Student: The target is L-2-amino-thiazoline-4-carboxylic acid hydrolase from Syntrophomonadaceae: MDNRLFMYTLVNKLLLAASETMQPLPDGRTLLERIIEGLSDRVLDQFEKDLYPLGNDPVDWARAWIRLLSRQGFVVEEHYEFEEIGDNIEVRIFNGSCSYREYCRQADREGLLFVCPRMQSIKWIISKNTGPHKVVPRDMIHDHYCVAIIASLLQSKE

The starting minibinder is: QSESEREVEEIIRKFEKKLLRVVQEVFLEFFEFLEDSDDHDDDDDDDDDEEEEQEEQIKFFFFFIDPFFYQVVEVLVVYVEKRSQ

A model of the two together, with the target as the first chain:
């Protein structure tokens, strides 16, 4: 059995269980976001030596995070596209190879609350190192690409 | 203890039950795979690679489950404490 398939089967089922648990709570989405960010922080703690300071450019942190995950076999770096749009970043992820695809699709089919773990972790690494951001979903799970904006919460002149 | 605290404790218990069910389901599938592997009579050429992969899967299974559970509990405990203030 493929080690990565086993790992992702487990992770997807655990995330679905977390969504089911948080669904009835008034702040359930926020709690899911915190869970995902806490898990991302544990990954960073394990591989911190492979992630160097990159200054204050959010897109550099996003690319570095995806490169770190790709070196560890969690993602395919070439399936992630980042486009700067003013102070914001449009993120496009080919979802055919997404490790969390089954979680997102199943939660969507059931009408369950869910948070894209990868978009949230990208937002998390950016916010941790530059300034506050949020995930603004654009087109998730229904096309070949999942698309979201990682939007800066610090207002520019525009 | 308040009604909010009892409600969150029940949510934690329900999540623990769901988590244990997921662990049992995945472990049962993994155990059935291991039994099929044990039915091999003499595959000397790839045993080291297969054993290392199975060991890594077992380590990930136990290494990840506890941190995932504690992360969920911690988030819920912090949530209740904030509401109590």
């Amino acid at each position: 059995m493929d080690n990565r398939l086993f790992m992702y089967t487990l992770v997807n089922k655990l995330l679905l269980a977390a969504s089911e648990t948080m669904q009835p709570l008034p702040d359930g989405r926020t709690l899911l976001e915190r869970i995902i960010e806490g898990l991302s922080d544990r990954v960073l703690d394990q591989f911190e030596k492979d992630l160097y300071p990159l200054g204050n450019d959010p897109v550099d942190w996003a690319r570095a995070w995806i490169r770190l995950l790709s070196r560890q076999g969690f993602v395919v770096e070439e399936h992630y596209e980042f486009e700067e749009i003013g102070d914001n970043i449009e993120v496009r992820i080919f979802n055919g190879s997404c490790s969390y695809r089954e979680y997102c699709r199943q939660a969507d089919r059931e009408g369950l609350l869910f948070v894209c773990p990868r978009m949230q972790s990208i937002k998390w690494i950016i916010s941790k190192n530059t300034g506050p951001h949020k995930v603004v979903p654009r087109d998730m799970i229904h096309d070949h690409y999942c698309v979201a904006i990682i939007a800066s919460l610090l207002q520019s002149k525009e | 203890q308040s009604e909010s605290e009892r409600e969150v404790e029940e949510i934690i218990r329900k999540f623990e039950k769901k988590l244990l069910r997921v662990v049992q389901e995945v472990f049962l599938e993994f155990f059935e795979f291991l039994e099929d592997s044990d039915d091999h009579d003499d595959d000397d050429d790839d045993d080291d690679d297969e054993e290392e992969e199975q060991e890594e899967q077992i380590k990930f299974f136990f290494f990840f489950i506890d941190p995932f559970f504690y992360q969920v509990v911690e988030v819920l405990v912090v949530y209740v404490e904030k509401r109590s203030q």

Tutor: Every structure and binding outcome here comes from computation rather than experiment.

Student: If the binder changes F68→H and K82→R are made, does binding suffer?

Tutor: Yes, predicted binding suffers badly, and no reliable pose emerges. In the baseline, F68 on the binder's second helix lies against target L14, L15, A18 and L39, while K82 sits near the similarly charged target R34. Histidine is more polar than phenylalanine and arginine keeps the charge conflict, but this trial cannot separate their effects.

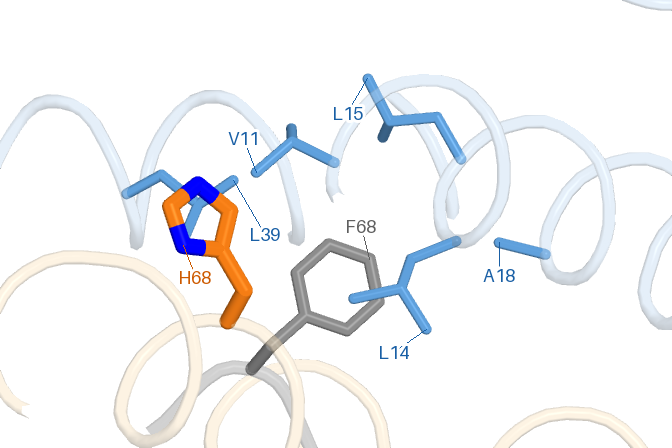
F68→H beside target L14, L15, A18 and L39, with the old side chain gray, the new one orange and target residues blue. Throughout, dashed lines are the polar contacts of just the one model drawn; a bond that most other predictions lack is treated as absent in the text.

Student: Does F15→H improve or worsen binding?

Tutor: It worsens predicted binding, leaving the pose uncertain. F15, on the first helix, covers target A17, A18 and T21, a largely nonpolar patch that probably suits histidine less well.

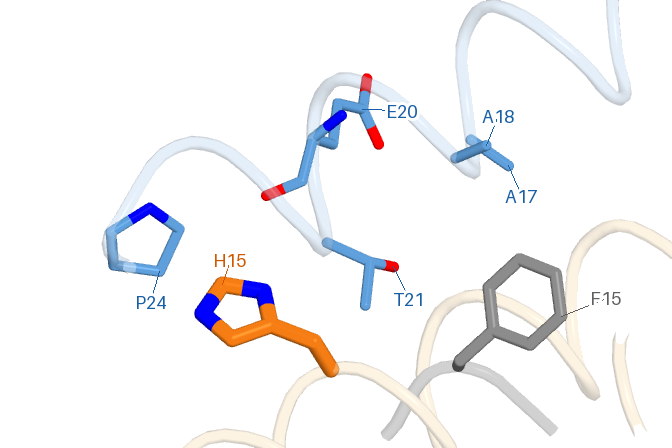
F15→H near target A17, A18 and T21, with the variant overlaid on the earlier pose.

Student: After E56→K and F68→V, how well does it bind?

Tutor: Probably less well, with no dependable pose. Binder E56 only grazes target N3, whereas F68 reaches into a leucine cluster. Valine may be too short there, though the charge reversal could also matter.

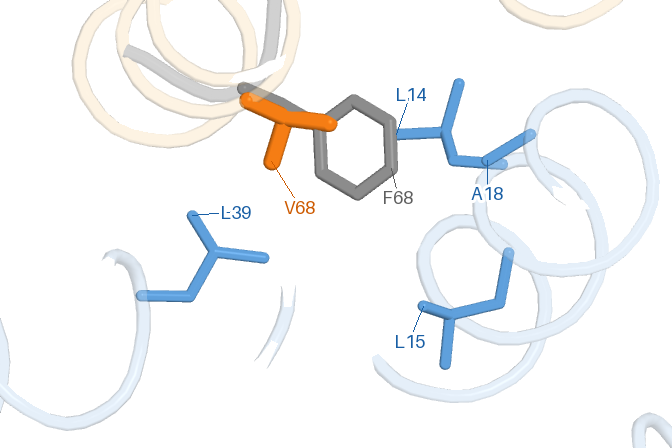
F68→V with target L14, L15, A18 and L39.

Student: Evaluate the effect of E56→D, F60→A, Q71→L and L76→K on affinity.

Tutor: Predicted affinity decreases, and the pose is unresolved. In the baseline, F60 meets target M7, Q71 meets I35 and G38, and L76 meets M22. Shrinking one methionine partner and charging the other could both hurt, but neither is tested alone.

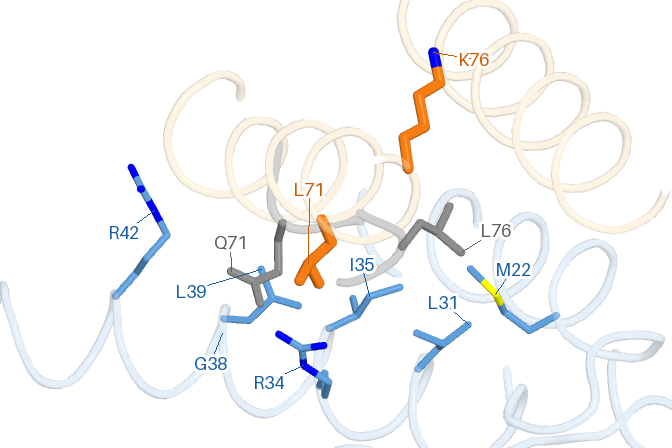
Q71→L and L76→K near target M22, I35 and G38.

Student: Would V22→I with F68→H hurt binding?

Tutor: Yes, the prediction is worse, without a trustworthy pose. Binder V22 touches target K13 and L14, and isoleucine keeps its character. Histidine among the target's leucines is the likelier culprit, though unproven.

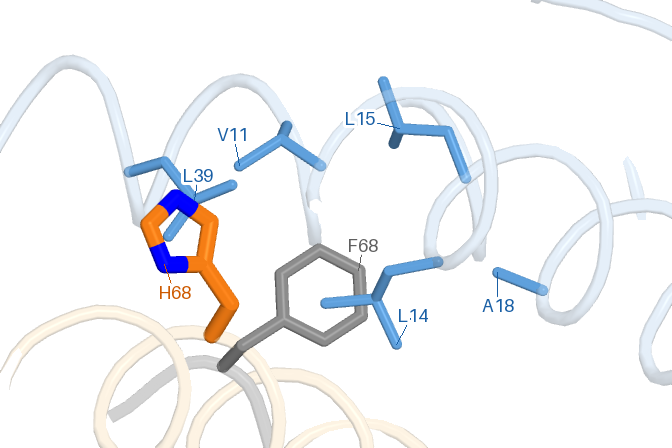
F68→H amid target V11, L14, L15, A18 and L39.

Student: Do F60→M and Q71→F help or harm?

Tutor: Neither; the prediction looks neutral. M60 keeps target M7 and adds N3 and F6, while F71 meets I35 and G38 as glutamine does. Elsewhere, a salt bridge to target K13 appears but packing on L10 and R42 slips, perhaps cancelling the gains. The starting design remains the baseline.

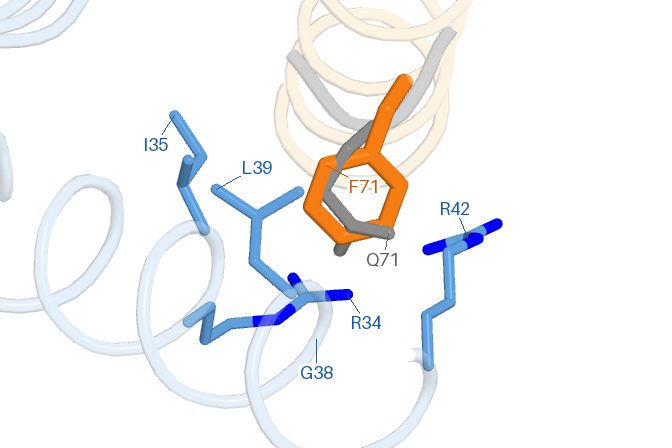
Q71→F near target I35, G38 and R42.

Student: How well does it bind after V22→I and Q57→F?

Tutor: Probably better, so this becomes the baseline. I22 retains target K13 and L14, and F57 keeps target F6 while giving up N3. No new partners appear, so the gain may come from burying more nonpolar surface against existing ones. The credit could belong to either change.

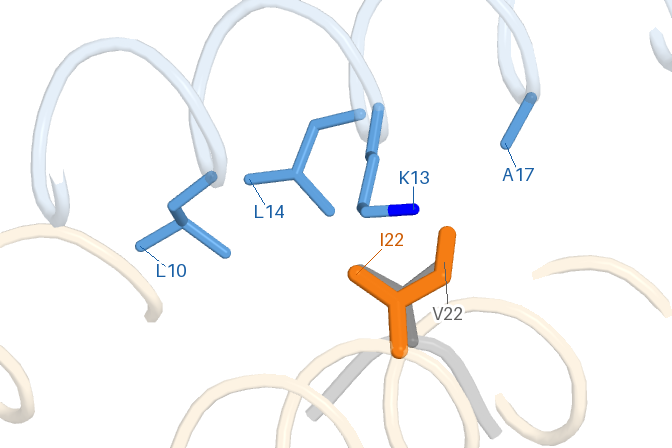
V22→I with target L10, K13, L14 and A17.

Student: What do I11→V and E74→Y do to affinity?

Tutor: Nothing discernible in the prediction, and the baseline stays. Binder I11 just brushes target T21 and L25, and valine brushes only T21. Y74 loses glutamate's faint contact with target R42. Both positions seem peripheral.

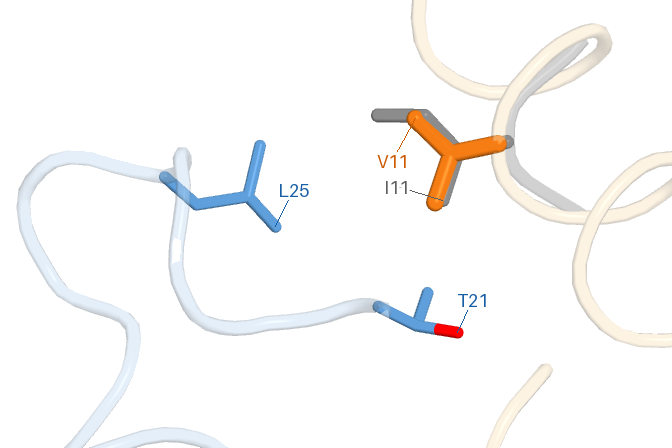
I11→V beside target T21 and L25.

Student: Would binding suffer with F27→I and F61→L?

Tutor: No, predicted binding improves greatly, and both carry forward. Position 27 has no lasting target contact either way, and position 61 skims target L10 before and after. Binder E53 gains a backbone hydrogen bond with target N3, but the contacts hardly explain so large a gain.

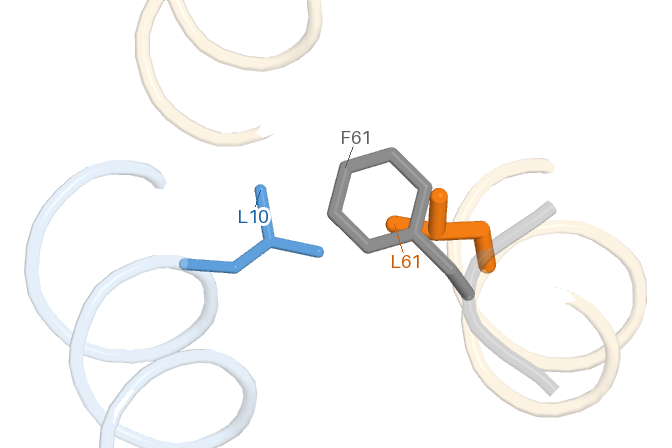
F61→L next to target L10.

Student: Do E29→N, P67→M, Q71→I and K82→E improve or worsen binding?

Tutor: They improve predicted binding, giving a new baseline. E82 replaces a like-charge pairing with a salt bridge to target R34. I71 keeps target I35 and G38 and adds L39 and R42. M67 still rests on R42, and removing proline may steady the helix. N29 merely grazes target F6, and the E53 hydrogen bond disappears. No single change can claim the gain.

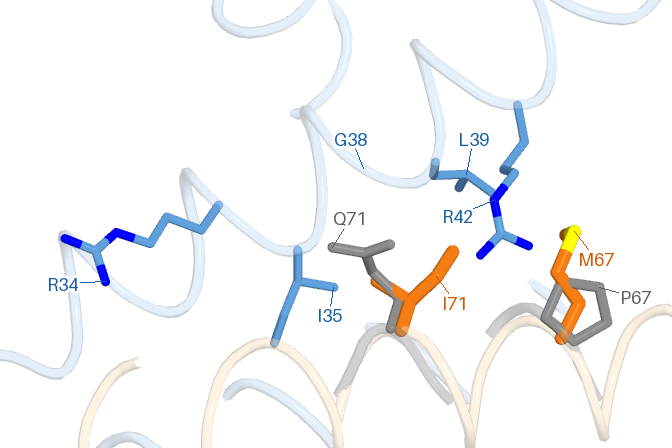
Q71→I and P67→M along target I35, G38, L39 and R42.

Student: After K14→E, how well does it bind?

Tutor: Probably about as well, so K14 stays. Neither side chain holds a target contact. A salt bridge between binder R83 and target D27 drops out, at no evident cost.

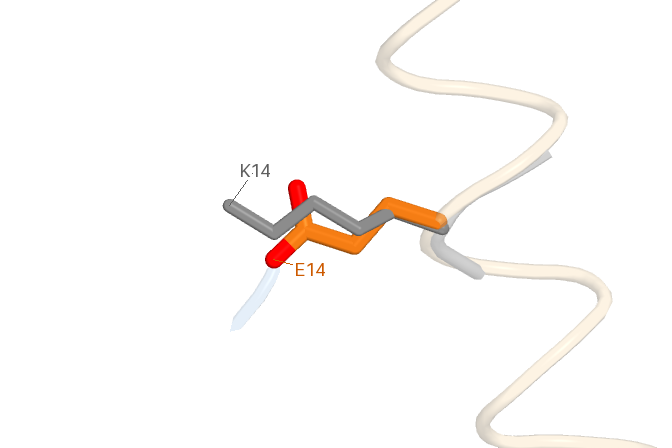
K14→E, with no target residue near enough to draw.

Student: Evaluate the effect of I65→A.

Tutor: Predicted affinity increases, and alanine joins the baseline. I65 presses on target L10, whereas A65 only brushes L14. Yet binder L61 and F64 now pack against L10, and binder L19 against L14. The smaller side chain plausibly lets its neighbours settle closer.

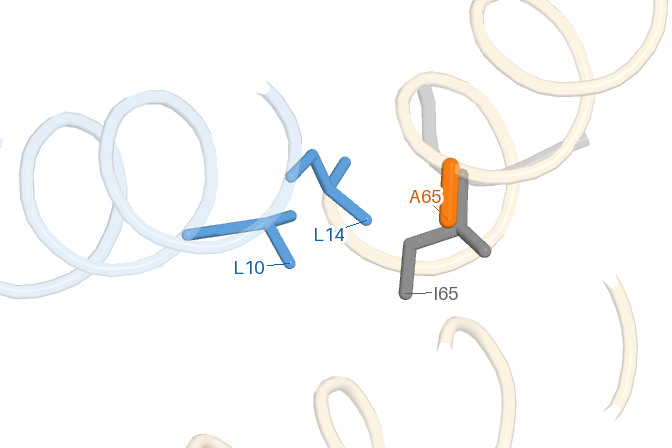
I65→A near target L10 and L14.

Student: If F64→E and I71→V are made, does binding suffer?

Tutor: No, the prediction holds steady, and neither is kept. F64 spans target M7, L10, V11, L14 and L39, while glutamate scarcely reaches L10. V71 loses only target R42. The contacts don't explain why shedding so much packing is tolerated.

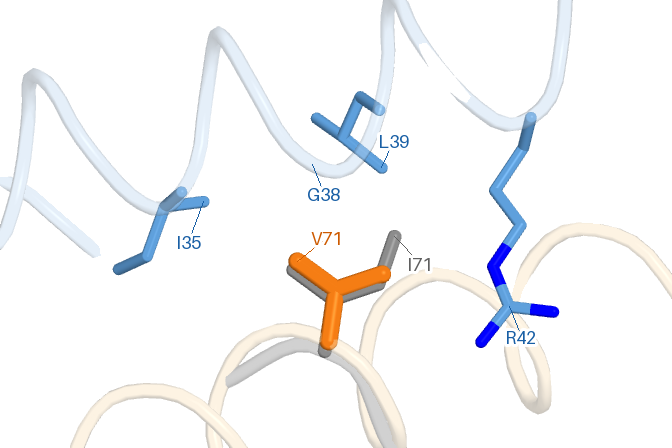
I71→V with target I35, G38, L39 and R42.

Student: Do I11→E, F15→Y, N29→E and F68→L improve or worsen binding?

Tutor: They worsen predicted binding sharply. E11 puts a charge against target T21 and L25, and E29 lightly touches F6, T9 and K13. Y15 keeps phenylalanine's partners and adds a hydrogen bond to the backbone of target L14. L68 keeps L14 and picks up L39, but loses L15, A18 and I35. Thinner packing or poorly placed polar groups could be responsible.

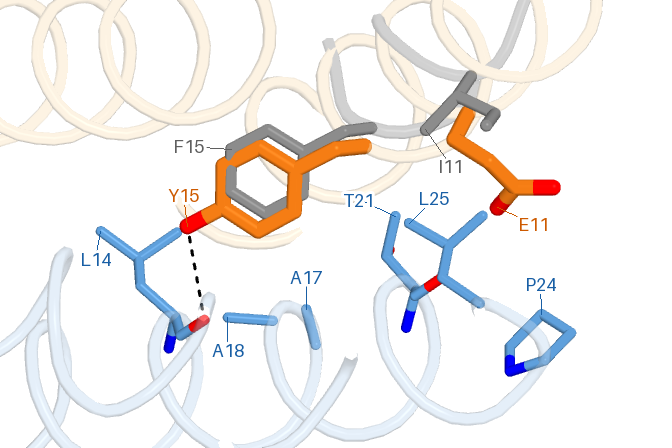
F15→Y and I11→E near target L14, A17, A18, T21 and L25.

Student: How well does it bind after L28→A and F33→Y?

Tutor: Probably about as well, leaving the baseline unchanged. Position 28 makes no regular target contact with either residue. Y33 lets go of target D2 but keeps F6, so either ring seems adequate there.

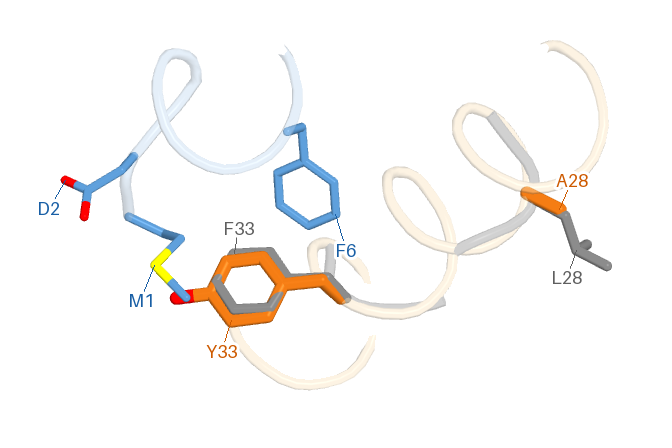
F33→Y and L28→A, with target M1, D2 and F6.

Student: What is the effect of I11→A and F68→H on affinity?

Tutor: None is discernible in the prediction, and the baseline stands. A11 loosens its hold on target L25. H68 touches target L14 and L39, losing L15, A18 and I35. Histidine here accompanies setbacks in the starting design, so the improved interface may be more forgiving. Since L68 makes the same contacts, those losses alone are unlikely to explain the sharp fall in the leucine trial.

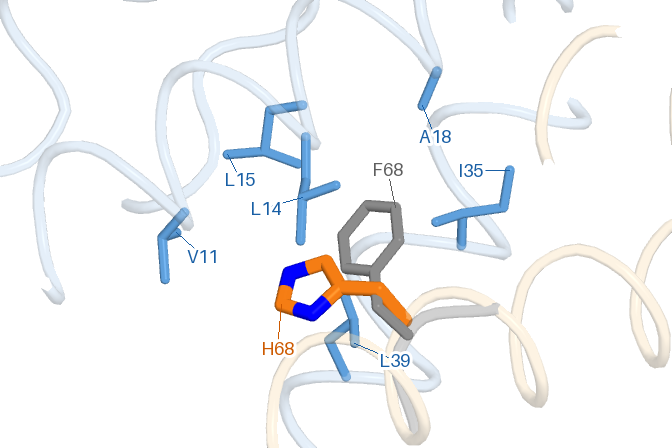
F68→H among target L14, L15, A18, I35 and L39.

Student: Would L19→Y, F30→Y, M67→Y and Y70→N harm binding?

Tutor: No, predicted binding holds steady, and none is adopted. Y19 and Y30 keep target L14 and F6 respectively. Y67 adds target L39 to R42, while N70 loses tyrosine's contact with R42. Gains and losses may balance.

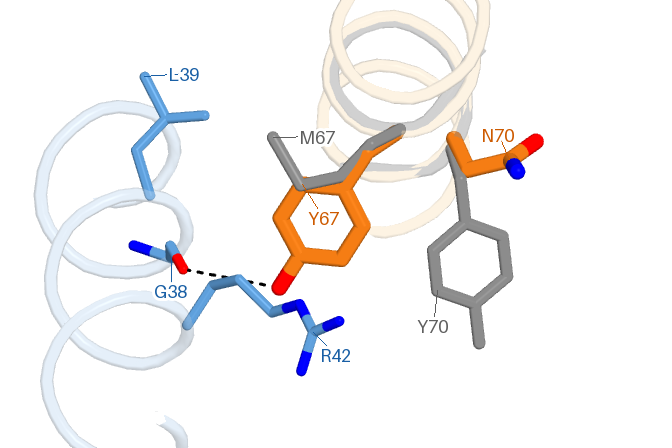
M67→Y and Y70→N near target G38, L39 and R42.

Student: Which design is best overall?

Tutor: The one carrying V22→I, F27→I, E29→N, Q57→F, F61→L, I65→A, P67→M, Q71→I and K82→E. It has a confidently modelled interface and is predicted to bind far better than the start.

Its sequence is: QSESEREVEEIIRKFEKKLLRIVQEVILNFFEFLEDSDDHDDDDDDDDDEEEEQEEFIKFLFFFADMFFYIVVEVLVVYVEERSQ

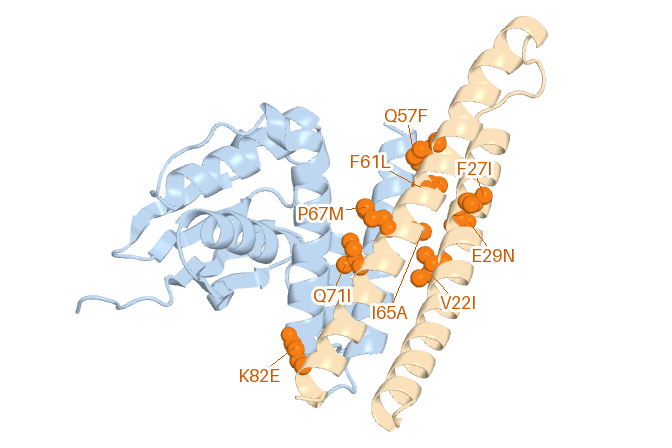
The whole complex, with the target pale blue, the binder pale orange and side chains that differ from the start as orange spheres.

Student: What does this target want from a binder?

Tutor: The predictions favor two helices laying nonpolar side chains over the target's hydrophobic helical face. On the first, F15 covers target A17, A18 and T21, I22 meets K13 and L14, and rings at 30 and 33 meet F6. On the second, F57 meets target F6, F68 sits against L14 and L15, and I71, V72 and V75 surround I35. Small alanine is preferred to isoleucine at 65, and leucine at 61 comes with a large gain, shared with I27. F64 touches much but appears replaceable.

Around the rim, the favored design pairs opposite charges: binder K18 with target E20, E25 with K13, E82 with R34, and R83 with D27.

The predictions argue against histidine at 15 and, less firmly, against replacing F68, which is tolerated only once, in an already improved design. A positive charge facing target R34 and proline at 67 also look worth avoiding, though that evidence comes from combined changes.